# Shaping a minibinder against FlaF

FlaF is a regulatory protein of flagellar biosynthesis. The site studied here is a mostly helical surface that mixes hydrophobic side chains with polar and charged ones, and the binder was a helical miniprotein of 94 residues. Nothing here was measured, and every structure and outcome is a prediction.

Target sequence: MYQFSYAEIMEDGVADAKDRERQALTRSIELLTLARQEEGYTRQAIEALFYTRRVWIRLIEDLKQPENQLDAELRANLISIAIWILKECDRIRKRQSTNFQGIIDVTTIIRDGLK

Starting binder: KKKSRSKLAHFIKEELEKLLKVMMKYLTTPKSKKNAKKAEKLMKKKKAKLGPNVLLAVILAAAQFDDDDFEEDVEELIEIVAEILEEEEEEEEQ

Predicted structure:
Amino acid sequence: MYQFSYAEIMEDGVADAKDRERQALTRSIELLTLARQEEGYTRQAIEALFYTRRVWIRLIEDLKQPENQLDAELRANLISIAIWILKECDRIRKRQSTNFQGIIDVTTIIRDGLK
Amino acid sequence: KKKSRSKLAHFIKEELEKLLKVMMKYLTTPKSKKNAKKAEKLMKKKKAKLGPNVLLAVILAAAQFDDDDFEEDVEELIEIVAEILEEEEEEEEQ
């Protein structure tokens, strides 16, 4: 399906990027939910943690951008939360935690905040 | 129309309150409380000038860190957050 000119292809990415962020967060939640249901440290759990880590690292990079419309204090708070997620993913990978639910809960709130 | 390349442009302060409440659910063990106190002490040592909300968020995140590399991880988080806040302070000084 054709989208307008070259410039609109780039700007169409703004609406699509918001959708893609929500979709990526939803995908992370789905993978983590499946991993939570599994026993032990399965390939599914490793994949879920890896995917979730990549999503949150990208969000940190977006929060650090000067053109981000959120004020600096809110960006700083969200980055701290993202670091919590990354550390919790690492703890689960190291078999020091099974707190998939905490990651799911926080990720869900962030996803729902992207309206 | 360049209004938002940010993927979090619509996030609101009410969602932050929910996030902090969720993270506080995990600040219930003696270990996490000990880690929170250690993080606060490190922030004072580094003279981090963080607003009260940012301070709470950093403490809650650090409370979930494990013992391995704890001090290094907390210092890294403080540096990231302080850099962002320093950028805003420079704009306000004009």

Each variant made one swap in the parent, meaning the best design up to that point. Swapped residues always belong to the binder, and the residues they touch belong to FlaF.

## The start of helix 1 and the loops

The first variant changed Lys7 to Ile. The lysine had packed against FlaF's Glu21 and Asp62, hydrogen-bonded to Glu21 through the backbone, and sat near the like-charged Arg58. The binder with Ile7 was a stronger predicted hit and became the parent. Isoleucine kept the Glu21 contacts and reached Leu114. Trading charge repulsion for hydrophobic packing probably helped, even though the binder's Asp73 lost a salt bridge to FlaF's Lys87.

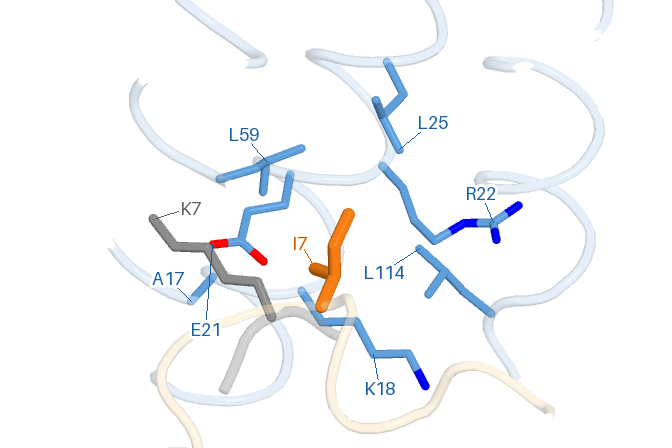
Lys7 to Ile near FlaF's Glu21, Leu59 and Leu114, with the old side chain gray, the new one orange and target residues blue. Throughout, dashed lines are the polar contacts of just the one model drawn; a bond that most other predictions lack is treated as absent in the text.

Ala48 to Gly altered a loop residue with no lasting contact to FlaF. Engineered into the parent, this swap loosened predicted binding. Glycine made no steady contact either, while the binder's Gln64 lost a hydrogen bond to FlaF's Arg91. A floppier loop may have been the cause.

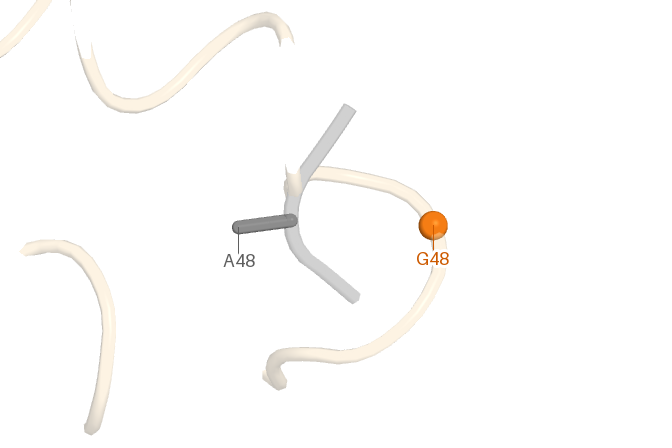
Ala48 to Gly, with the old binder laid onto the new pose and no target residue close enough to draw.

In another loop, Phe65 to Leu replaced a ring resting on Ile83 and Lys87. The modelled interaction was badly undermined. Leucine touched only Lys87, suggesting that it took the larger ring to cover Ile83 too.

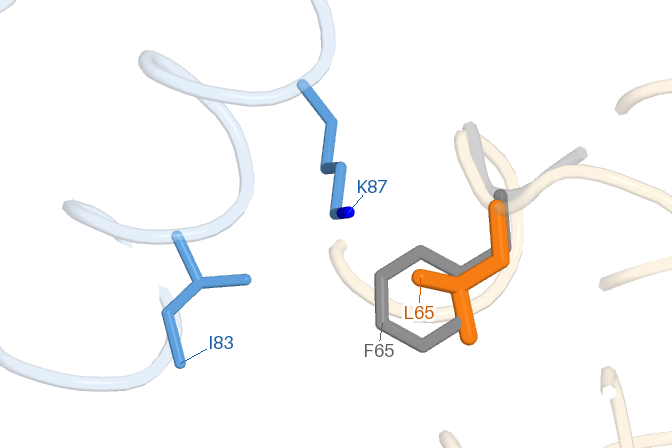
Phe65 to Leu beside FlaF's Ile83 and Lys87.

## Around FlaF's Trp84

Tyr26 to Ala removed a helix 1 side chain that packed on Asn99 and Gly102 and hydrogen-bonded to Asp105. This variant looked like a worse binder than the parent in the prediction. Alanine touched only Trp84, and the lost packing and hydrogen bond were the likely cost.

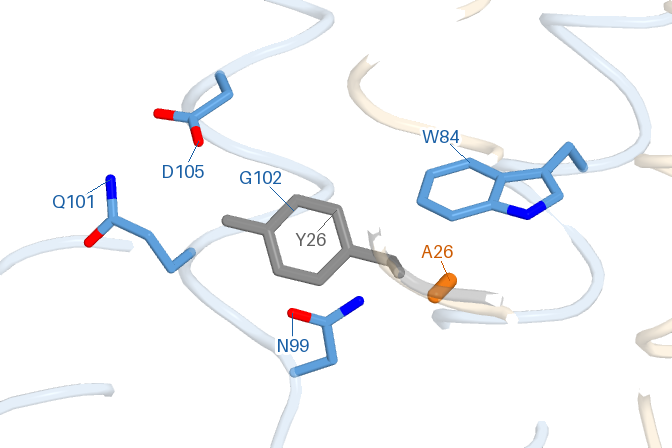
Tyr26 to Ala among FlaF's Trp84, Asn99, Gly102 and Asp105.

Asp66 to Glu lengthened a loop residue that formed a salt bridge with Lys94. Computed binding was likely about equal to the parent's, and the swap was not kept. Glutamate made the same bridge, so either acid seemed to serve.

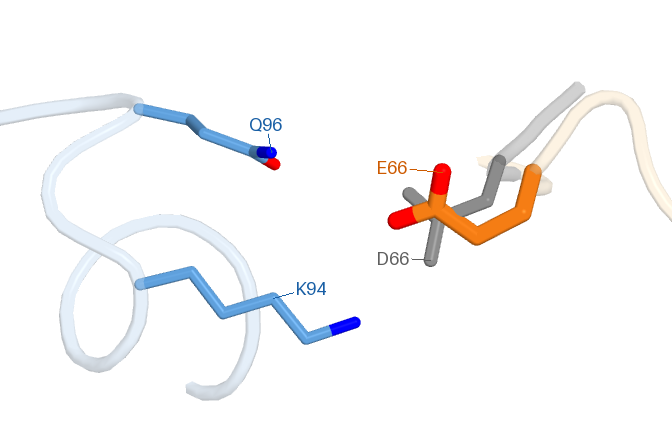
Asp66 to Glu near FlaF's Lys94 and Gln96.

On helix 3 came Gln64 to Trp. Glutamine had lain against Trp84, Lys87 and Arg91, with a hydrogen bond to the arginine. The variant behaved as a severely compromised binder in the model. Tryptophan retained only the Trp84 contact, probably because a rigid, bulky ring could not follow a slim polar chain toward those charged neighbours.

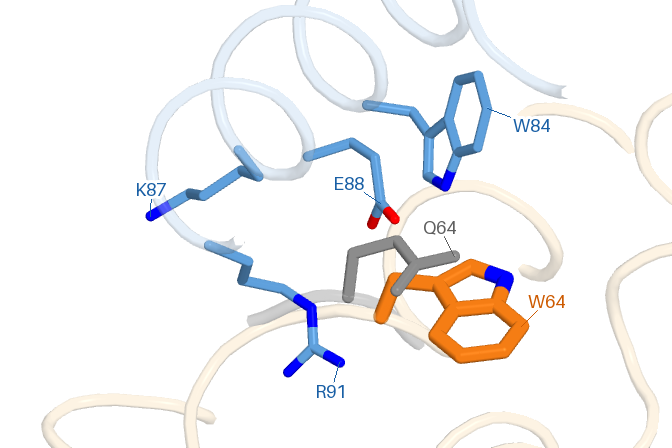
Gln64 to Trp with FlaF's Trp84, Lys87, Glu88 and Arg91.

## Helices 1 and 4 along the site

Leu77 to Met changed a helix 4 residue that only grazed Ser80 and Ile83. The binder with Met77 was a far weaker predicted hit. Methionine packed on both residues, and salt bridges appeared elsewhere, so the contacts did not explain the drop.

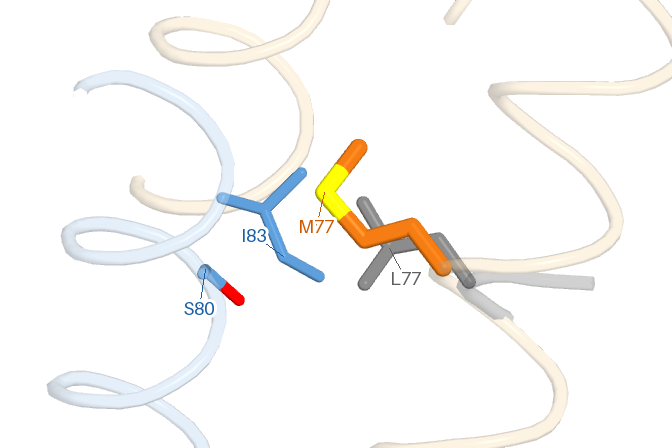
Leu77 to Met beside FlaF's Ser80 and Ile83.

On helix 1, Ile12 to Leu reshaped a side chain that rested on Lys115. The swap roughly preserved predicted binding and was not carried forward. Leucine settled against Leu74, Leu78 and Gly113 instead, more hydrophobic company that brought no clear benefit.

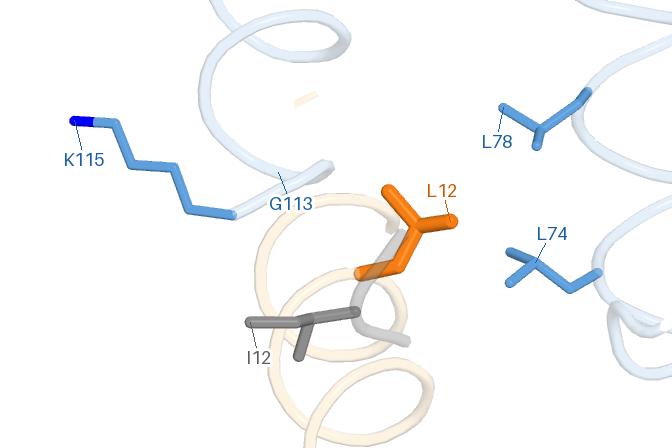
Ile12 to Leu with FlaF's Leu74, Leu78, Gly113 and Lys115.

Leu20 to Ala trimmed a residue that just brushed Ile81. With alanine there, the predicted interaction was deeply undermined, and the binder could not be placed reliably on FlaF. So light a contact hardly accounts for that, and leucine may instead have supported the binder's own fold.

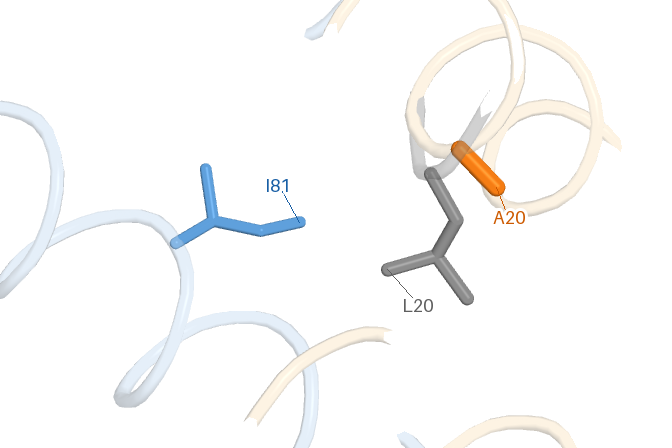
Leu20 to Ala near FlaF's Ile81.

Tyr26 to Ile returned to the tyrosine that met Asn99, Gly102 and Asp105. This variant looked like a much worse binder in the model, which found no trustworthy arrangement for the complex. Like alanine, isoleucine lacks both the flat ring and the hydroxyl, so hydrophobic bulk alone was apparently no substitute.

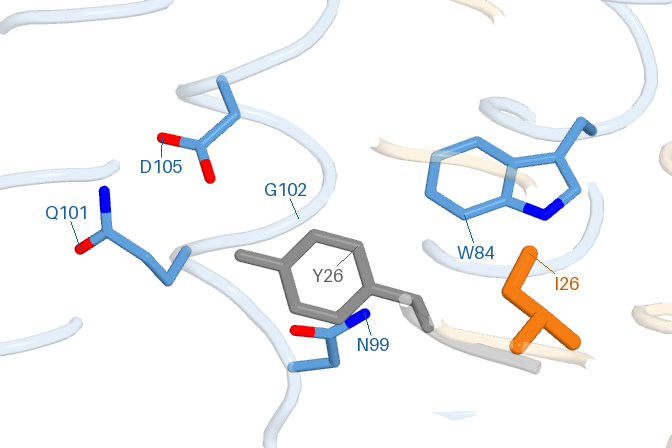
Tyr26 to Ile, laid onto the earlier design's pose, with FlaF's Trp84, Asn99, Gly102 and Asp105.

Leu19 to Glu changed the side chain nestled among Ile81, Val106, Ile109 and Ile110. Predicted binding was far poorer than the parent's, and no dependable pose emerged. A carboxylate here would have to shed its water among hydrocarbon side chains, a likely reason for the loss.

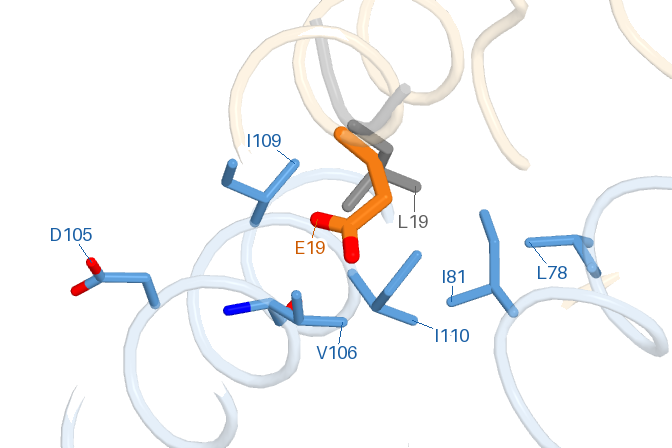
Leu19 to Glu amid FlaF's Ile81, Val106, Ile109 and Ile110.

On helix 4, Ile84 to Val shortened a residue lying on Ala72 and Arg75. In the model, the variant behaved as a binder equivalent to the parent, which stayed in place. Valine kept both contacts, so the extra carbon seemed dispensable.

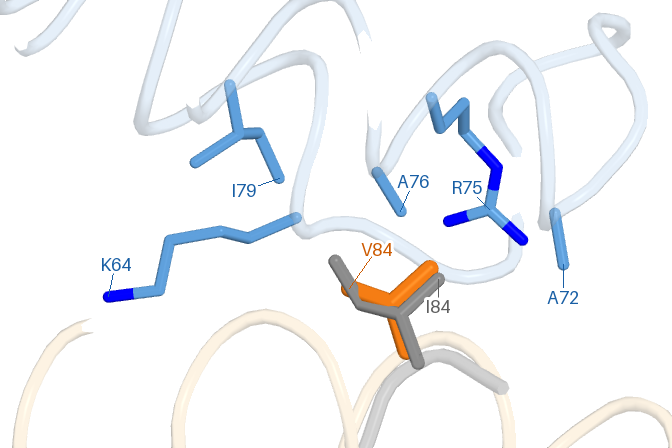
Ile84 to Val near FlaF's Ala72, Arg75 and Ile79.

Leu77 to Ile revisited the light contact with Ser80 and Ile83. The binder with Ile77 was a weaker predicted hit, though the drop was smaller than with methionine. Isoleucine packed on Ile83. Both replacements pressed closer to FlaF yet fared worse, so leucine's shape may simply have suited this helix best.

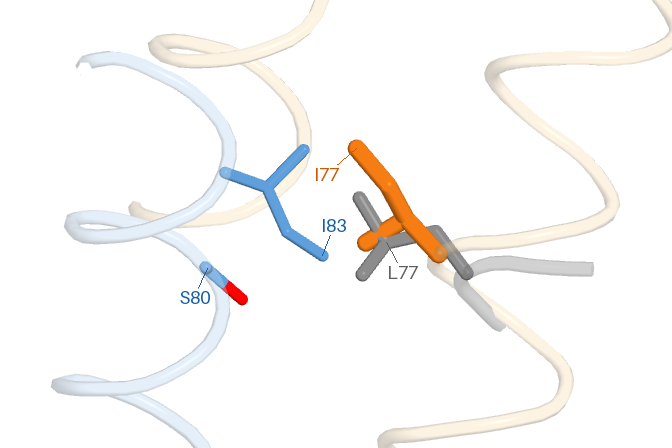
Leu77 to Ile beside FlaF's Ser80 and Ile83.

Leu19 to Val put a smaller residue against the cluster of Ile81, Val106, Ile109 and Ile110. Built into the parent, it tightened predicted binding, and this variant became the new parent. Valine kept the same partners, and the binder's Val54 gained packing on FlaF's Glu73. Read alongside the glutamate result, this suggested a patch that prefers nonpolar side chains, with a compact one perhaps letting the helices seat better.

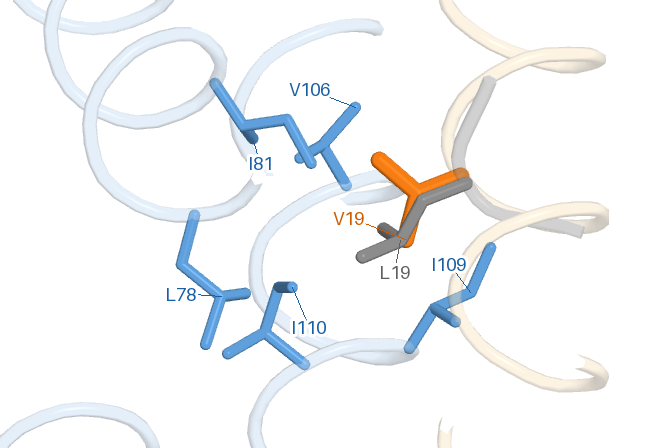
Leu19 to Val amid FlaF's Ile81, Val106, Ile109 and Ile110.

## Charges at the rim

Lys18 to Glu reversed the charge of a helix 1 residue leaning on Ile109. The modelled interaction was essentially undisturbed, and the lysine stayed. Glutamate packed on Ile109 too, so the contact probably relied on the carbon stem and not on the charged tip.

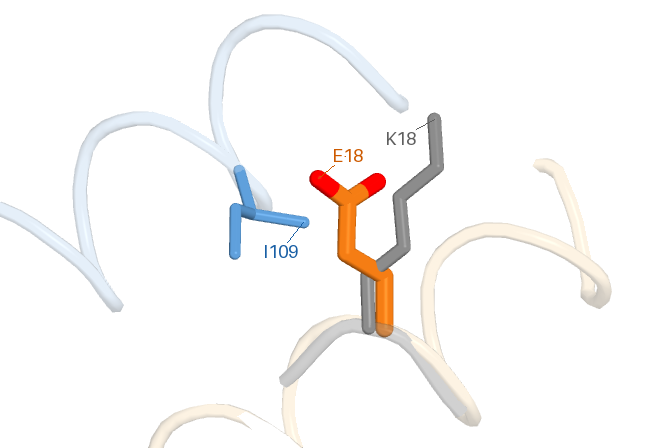
Lys18 to Glu beside FlaF's Ile109.

On helix 4, Glu87 to Gln neutralized a residue that formed a salt bridge with Arg75. In the prediction, the variant looked like neither a better nor a worse binder, and it was set aside. Glutamine only skimmed Lys64, Pro66 and Arg75, which suggested that the bridge contributed little.

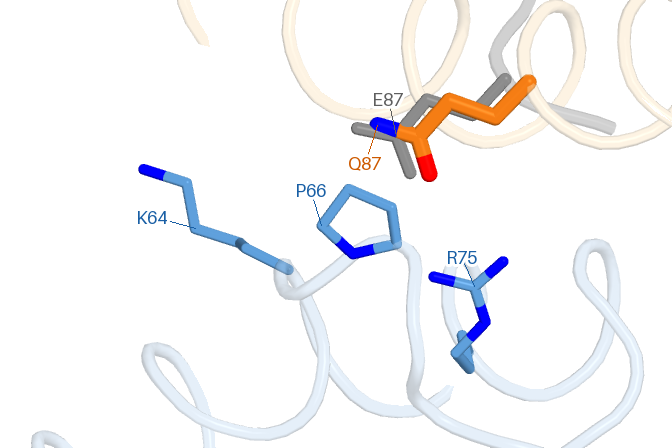
Glu87 to Gln near FlaF's Lys64, Pro66 and Arg75.

Glu87 to Met offered Arg75 a nonpolar neighbour in place of that same acid. Computed binding was again about level with the parent's, so the glutamate remained. Methionine made the same faint contacts as glutamine, consistent with an exposed position where surrounding water weakens charge pairing.

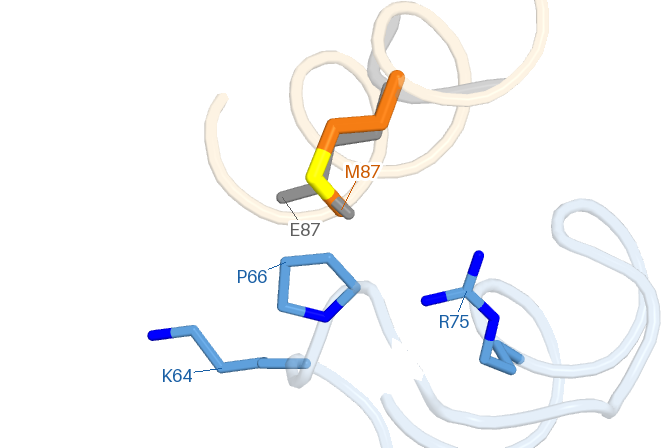
Glu87 to Met near FlaF's Lys64, Pro66 and Arg75.

## The whole interface

The best design carried two swaps, Lys7 to Ile and Leu19 to Val. It was predicted to bind far better than the starting design, and its interface was modelled with confidence.

Final binder: KKKSRSILAHFIKEELEKVLKVMMKYLTTPKSKKNAKKAEKLMKKKKAKLGPNVLLAVILAAAQFDDDDFEEDVEELIEIVAEILEEEEEEEEQ

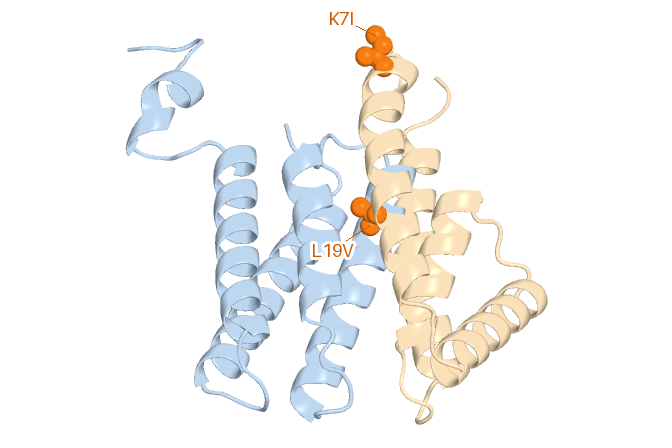
The final complex, with FlaF pale blue, the binder pale orange and the side chains that differ from the start as orange spheres.

The predictions favor a compact hydrophobic residue at binder position 19, facing FlaF's Ile81, Val106, Ile109 and Ile110. They also favor isoleucine over lysine at position 7, although Ile7 was not among the final model's contacts. Around FlaF's Trp84, they favor the binder's Tyr26 for its ring and its hydrogen bond to Asp105, the slim, polar Gln64 for reaching Glu88 and Arg91, and the aromatic Phe65 for covering Ile83 and Lys87.

The binder's Leu20 and Leu77 appear worth keeping despite their faint contacts, while positions 12, 18, 66, 84 and 87 tolerated the swaps tried. The models argue against burying a charge at 19, putting a bulky ring at 64, giving up the rings at 26 and 65, or placing glycine in the loop at 48.